The target is a DHHA1 domain-containing protein from the flowering plant group Mesangiospermae, and the sequence here may be just one domain of it.

Target: MQKAVKVATEMADTAIADGKAFCISPIDVGLDPAAAREAVVKVMEKKGLPIMVFSKDAVTNKAVVYAGVPVNGDTSKGLEVSEWLTAALGPIKGRCGKGKGGLAQGQGTHATHMKEAMDIATEFASMKLR

The site combines helices with neighbouring loops, and the binder is an antibody Fv. Every structure and binding outcome that follows comes from a computational model, and none has been measured.

Starting design: VH: EVQLQQSGTVLARPGASVKMSCEASGYTLRYVTFHWVKQRPGQGLEWIGAIYPKTGDTSYIQKFKGKAKLTAVTSTTSVYMELSSLTNEDSAVYYCTLFNLLLLTTYWGQGTLVTVSA VL: EIVLTQSPVTLSVTPGDSVSLSCRASRDVAIALHWFQQTSHESPRLLIKYVKKLLSGIPSRFSGSGSGTDFTLSINSVETEDFGMYFCQQLGIYWSTFGGGTKLEIK

The two are predicted to dock like this:
Amino acid sequence: MQKAVKVATEMADTAIADGKAFCISPIDVGLDPAAAREAVVKVMEKKGLPIMVFSKDAVTNKAVVYAGVPVNGDTSKGLEVSEWLTAALGPIKGRCGKGKGGLAQGQGTHATHMKEAMDIATEFASMKLR
Amino acid sequence: EVQLQQSGTVLARPGASVKMSCEASGYTLRYVTFHWVKQRPGQGLEWIGAIYPKTGDTSYIQKFKGKAKLTAVTSTTSVYMELSSLTNEDSAVYYCTLFNLLLLTTYWGQGTLVTVSA
Amino acid sequence: EIVLTQSPVTLSVTPGDSVSLSCRASRDVAIALHWFQQTSHESPRLLIKYVKKLLSGIPSRFSGSGSGTDFTLSINSVETEDFGMYFCQQLGIYWSTFGGGTKLEIK
Repeated sequence: MQKAVKVATEMADTAIADGKAFCISPIDVGLDPAAAREAVVKVMEKKGLPIMVFSKDAVTNKAVVYAGVPVNGDTSKGLEVSEWLTAALGPIKGRCGKGKGGLAQGQGTHATHMKEAMDIATEFASMKLR
Repeated sequence: EVQLQQSGTVLARPGASVKMSCEASGYTLRYVTFHWVKQRPGQGLEWIGAIYPKTGDTSYIQKFKGKAKLTAVTSTTSVYMELSSLTNEDSAVYYCTLFNLLLLTTYWGQGTLVTVSA
Repeated sequence: EIVLTQSPVTLSVTPGDSVSLSCRASRDVAIALHWFQQTSHESPRLLIKYVKKLLSGIPSRFSGSGSGTDFTLSINSVETEDFGMYFCQQLGIYWSTFGGGTKLEIK
């Protein structure tokens, strides 16, 4: 859990340094949605930018995805968390849960395509945020 | 804009197979899924299944497992549906639809009419 | 499997009436609910995506509301071109289902 927050925070710092308005980060918390949520919430609190984290379990070929978009922030204009997560879940055959408070989660059954899921998440957010 | 062009009308006998095609053209087609929908005359819309061409992954509703087979050529925007062991119940219009993951919107083809008769 | 139940099955109105069409999902579909119109033997036309997002070119008399399991399509002041079939759709990337439809017909 704390390692995942550290990794996600470092990825967010890299994204900010590269001039990006959002962060996509793989993390290693297996299929634990609470740990994924903690990483998303902590990074949004500290850095104030949209973030999506991905964690997979190669044995079961499953992945957990957790996304957050800060409410009331200028960087969140045009990016809706449920839409963002829906696009990202495509390659891993996932379903998106109902988003609430700028947070959404999902789980997929084709984690071997997680790299493509991350690429779509990046392109989707880039289109929405300029 | 995205356009879907489906193959033409099919007349078939019971027991035969038919393979129909759907080709997409337009912008922003890197991340798309194709879905197939059945509509018998005077009836509602019935979802058959979907394919993601980039991975070849498919999903089918239980009723169409073993009846319908979806395929795609990797690197193209063309997909196919094959229906096997045709019966009169398979006579319908079959729509190809495209879900664009980046635009989160759908497009519909013009439909392919399949008529099965002795 | 998600089941979408539309009601009423048929709605008879005169032009100028305002109407509401219901779609109920057997489980929570969040905002992944869309509305289609089919007024001819041609393919259905997407009216509203993600519950309430009106497509470009669709008249503002159409609107959508709801979340989770209960969804409504509203038509404020029905016009003659609006008569036809309306379907709700749950649409995921690899999975979808349709409601049975509501027929909007002239009284």

Residues are numbered sequentially along each chain, not by an antibody scheme. The target's helices offer nonpolar Ala87, Ile120, Phe124 and Met127 among acidic Glu83, Glu116 and Glu123. Beyond Gly90, a loop carries basic Lys93 and Arg95. Each trial makes a swap in the parent sequence, meaning the best design so far.

How does VH Y31V look for binding?

Result: Poor; predicted binding deteriorates. In CDR-H1, VH Tyr31 rests against the target's Glu116 and Ile120. With valine, the model cannot place the binder reliably. A short, branched side chain probably fails to reach the surface that the ring covers. Tyrosine stays.

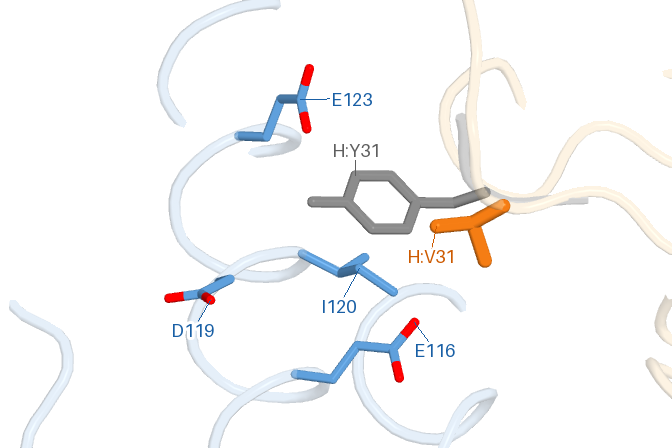
VH Y31V is shown with the old side chain in gray, the new one in orange, and target Glu116, Asp119, Ile120 and Glu123 in blue. These views use one predicted model apiece and draw its polar contacts as dashes; the text counts only contacts that most of the models share.

Which tag fits VL W95S: better, worse or tie?

Result: Better, by prediction. Neither tryptophan nor serine at this CDR-L3 position keeps a steady hold on the target, so the contacts do not explain the gain. Removing a bulky ring may let the loop settle more comfortably. VL Ser95 enters the parent sequence.

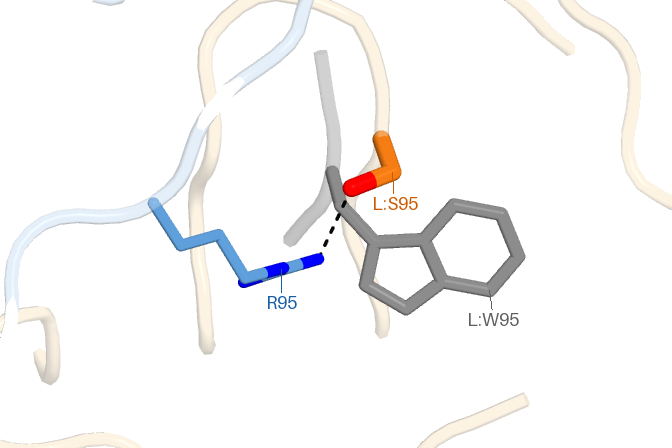
VL W95S is shown with target Arg95.

True or false: would VH Y52R cost the binder some of its binding?

Result: True, and the computed loss is large. VH Tyr52, in CDR-H2, lies against the target's Glu116 and hydrogen-bonds to it. Arginine might seem a natural partner for glutamate, yet the variant has no dependable docked arrangement. A flexible, charged chain apparently cannot replace a flat ring with a well-placed hydroxyl. The swap is dropped.

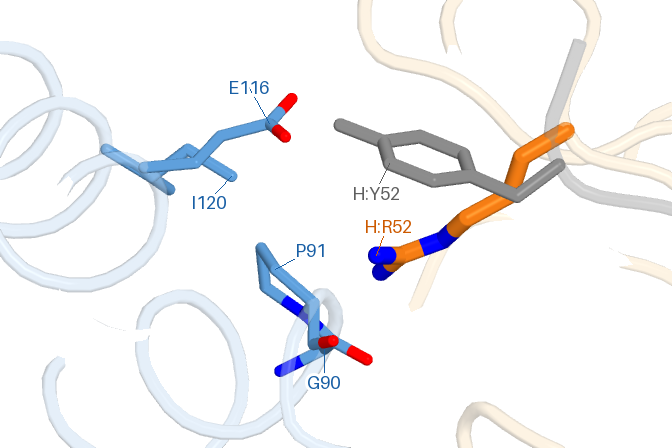
VH Y52R is laid onto the earlier design's pose, beside target Gly90, Pro91, Glu116 and Ile120.

Rank VH T105N against the parent sequence: which binds more strongly?

Result: Neither; they look about equivalent in the model. This CDR-H3 position makes no lasting target contact with either residue, which may be why it tolerates another small polar side chain. Elsewhere, the variant brings VL Arg27 near the target's Arg95, a pairing of like charges also seen in the starting design. The parent sequence keeps threonine.

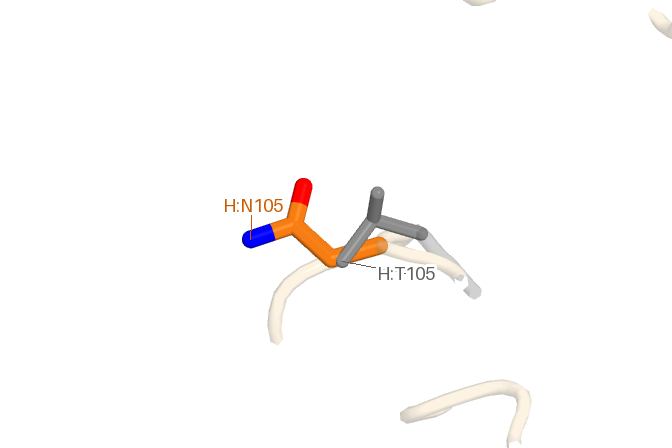
VH T105N is shown with no target residue close enough to draw.

True or false: with VH Y31T, the binder no longer binds as well as the parent sequence?

Result: True; it is predicted to bind far less well. In this parent, VH Tyr31 leans on the target's Ile120, whereas threonine leaves the binder's placement uncertain. Threonine and valine are both short and branched, so their shared setback suggests that reach and ring surface matter, and that a hydroxyl alone is no substitute. Tyrosine is retained.

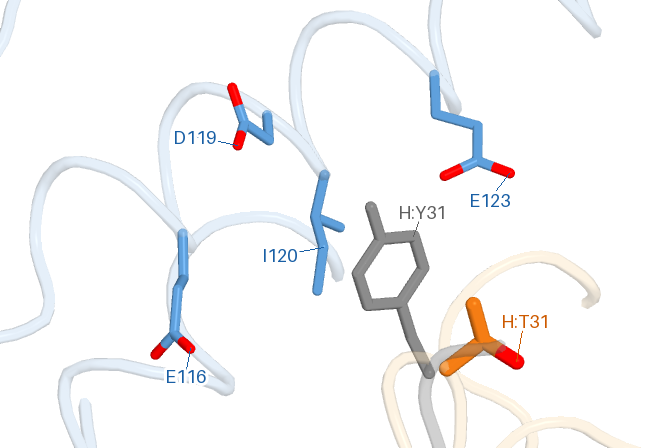
VH Y31T is shown with target Glu116, Asp119, Ile120 and Glu123.

How does VH L102Y look for binding?

Result: Very poor; modelled binding falls sharply. VH Leu102, in CDR-H3, nestles against the target's Glu123, Phe124 and Met127. With tyrosine, no convincing complex emerges. This largely nonpolar patch plausibly suits a compact hydrocarbon better than a long ring whose hydroxyl needs a partner. Leucine stays.

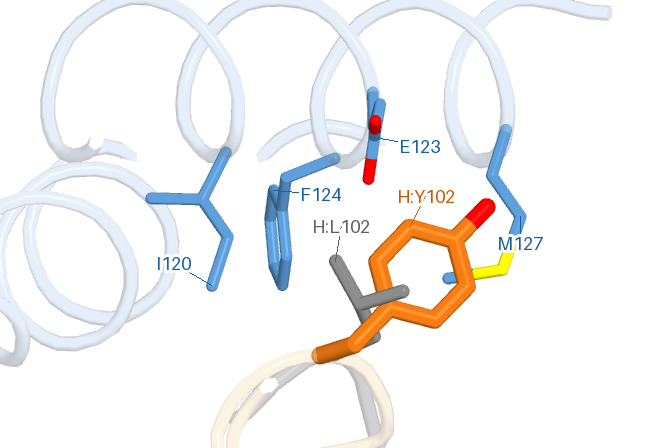
VH L102Y is shown with target Ile120, Glu123, Phe124 and Met127.

Better, worse or tie: where does VH L104N belong?

Result: Worse, by a wide predicted margin. VH Leu104, also in CDR-H3, touches the target's Glu83, Ala87 and Phe124, and the asparagine variant cannot be docked with confidence. The two side chains are similar in size, which points to polarity: an amide gives up favorable contacts with water to lie against alanine and phenylalanine. The swap is discarded.

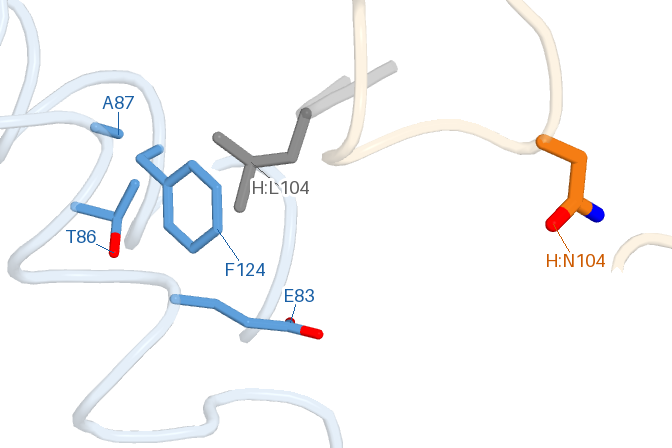
VH L104N is laid onto the earlier design's pose, beside target Glu83, Thr86, Ala87 and Phe124.

True or false: would VH R30M give up some binding?

Result: True; much of the predicted binding is lost. VH Arg30, in CDR-H1, forms a salt bridge with the target's Glu123. Methionine is also long and flexible but carries no charge, and with it the model is unsure where the binder sits. The charge pair is probably an important anchor, and arginine remains.

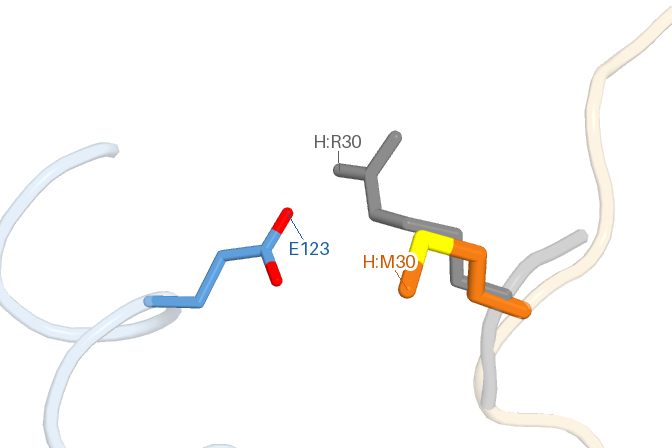
VH R30M is shown with target Glu123.

Set VH L104F beside the parent sequence: which binds more strongly?

Result: The parent sequence, according to the model. Leucine's fit against the target's Glu83, Ala87 and Phe124 gives way to an unresolved binding mode. Phenylalanine is nonpolar too, but larger and more rigid. Together with the heavier loss for asparagine, this suggests that the spot needs both hydrophobicity and a leucine-like shape. VH Leu104 is kept.

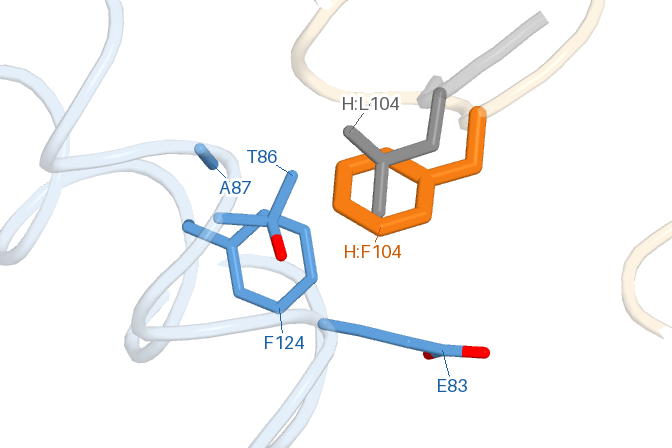
VH L104F is shown with target Glu83, Thr86, Ala87 and Phe124.

True or false: with VL G92Y, binding falls short of the parent sequence?

Result: False; it is predicted to be far better. VL Gly92, in CDR-L3, has no side chain and no consistent target contact, while tyrosine lies against the target's Arg95. Aromatic rings pair well with arginine's flat, charged tip and its hydrocarbon stem, so this added contact likely explains the gain. VL Tyr92 is carried forward.

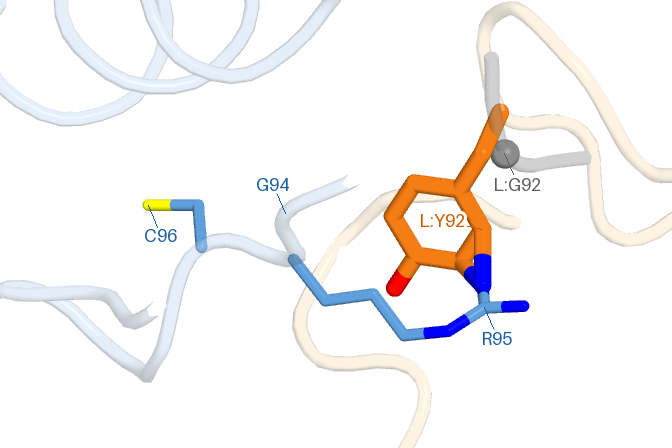
VL G92Y is shown with target Gly94, Arg95 and Cys96.

How does VH L102Y look in this updated parent sequence?

Result: Very poor again; computed binding deteriorates steeply. Leucine still meets the target's Glu123, Phe124 and Met127, and tyrosine again yields no trustworthy pose. The new VL contact seems unable to offset a mismatch at the helical patch, so the parent sequence stands.

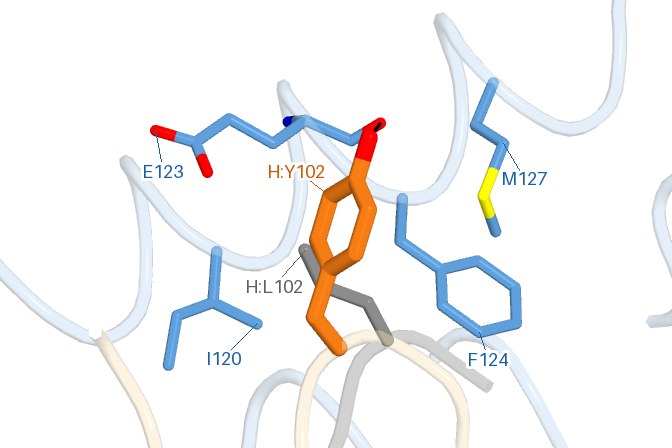
VH L102Y is shown in the updated design with target Ile120, Glu123, Phe124 and Met127.

Which tag goes on VH L102P: better, worse or tie?

Result: Worse, in the prediction. Proline keeps leucine's contact with the target's Glu123 but loses Phe124 and Met127. Other contacts shift: VH Leu101 reaches target Gly90 and Pro91, VH Leu103 picks up Met127, and VH Tyr52 stops packing against Glu116. Proline's short ring and constrained backbone may reshape the loop, and the new contacts apparently do not repay the losses. The swap is left behind.

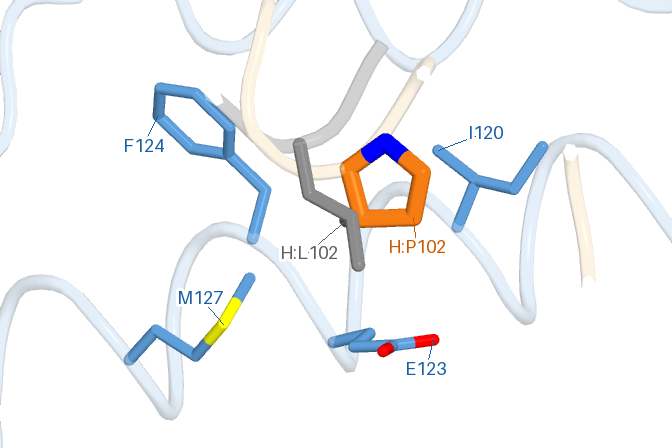
VH L102P is shown with target Ile120, Glu123, Phe124 and Met127.

True or false: would VL I93F cost the binder some of its binding?

Result: False; it gains a great deal of predicted binding. Both isoleucine and phenylalanine at this CDR-L3 position sit against the target's Gly90, and now VH Leu101 touches that glycine too. Glycine leaves the helix backbone exposed, so a flat ring may cover it more snugly than a branched chain does. VL Phe93 joins the parent sequence.

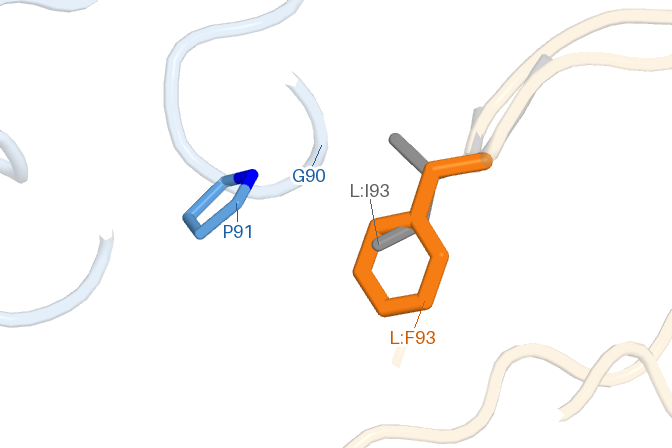
VL I93F is shown with target Gly90 and Pro91.

Rank VH L102F against the parent sequence: which holds the target more strongly?

Result: The parent sequence is expected to. Phenylalanine keeps leucine's contacts with the target's Glu123, Phe124 and Met127. In addition, VL Ile2 meets target Arg95, VL Ala30 meets Cys96, and VL Asp28 hydrogen-bonds to the backbone of Lys98. These contacts do not account for the decline. The ring may simply fit less well, with tyrosine's hydroxyl adding a further penalty in the earlier trials. Leucine stays.

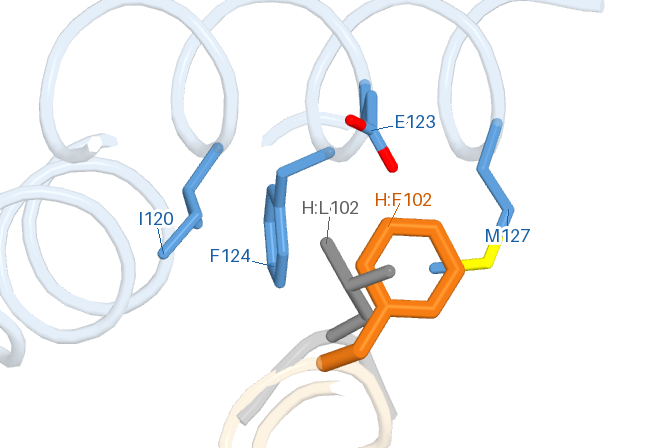
VH L102F is shown with target Ile120, Glu123, Phe124 and Met127.

The best design overall carries VL G92Y/I93F/W95S, with VH unchanged. It is predicted to bind far better than the starting design, and its interface is modelled with confidence.

Final design: VH: EVQLQQSGTVLARPGASVKMSCEASGYTLRYVTFHWVKQRPGQGLEWIGAIYPKTGDTSYIQKFKGKAKLTAVTSTTSVYMELSSLTNEDSAVYYCTLFNLLLLTTYWGQGTLVTVSA VL: EIVLTQSPVTLSVTPGDSVSLSCRASRDVAIALHWFQQTSHESPRLLIKYVKKLLSGIPSRFSGSGSGTDFTLSINSVETEDFGMYFCQQLYFYSSTFGGGTKLEIK

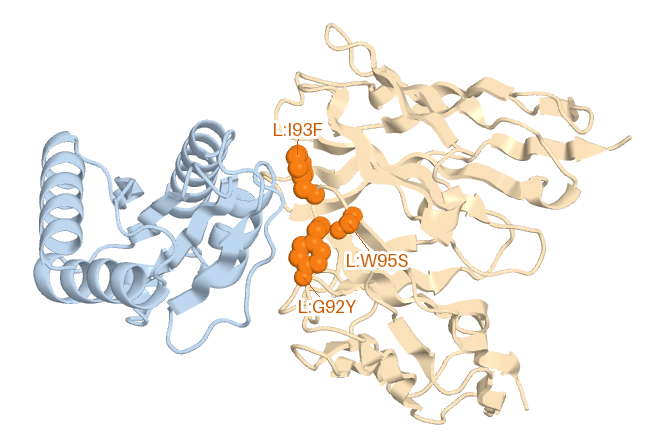
The final complex has the target in pale blue, the binder in pale orange, and the VL G92Y/I93F/W95S side chains as orange spheres.

So what does this target want from a binder? On the helices, the predictions favor leucine at VH 102 and 104, flanking the target's Phe124. Around that patch they favor a positive charge at VH 30 for target Glu123, and tyrosines at VH 31 and 52 to cover target Ile120 and Glu116 and supply hydrogen bonds. Toward the loop, they favor aromatic rings, with VL Tyr92 on target Arg95 and VL Phe93 on target Gly90, along with serine over tryptophan at VL 95.

The predictions argue against shortening VH Tyr31, neutralizing VH Arg30, or trading VH Tyr52 for arginine merely because an acid lies nearby. They also disfavor aromatic rings at either of the two leucines, proline at VH 102, and a polar amide at VH 104.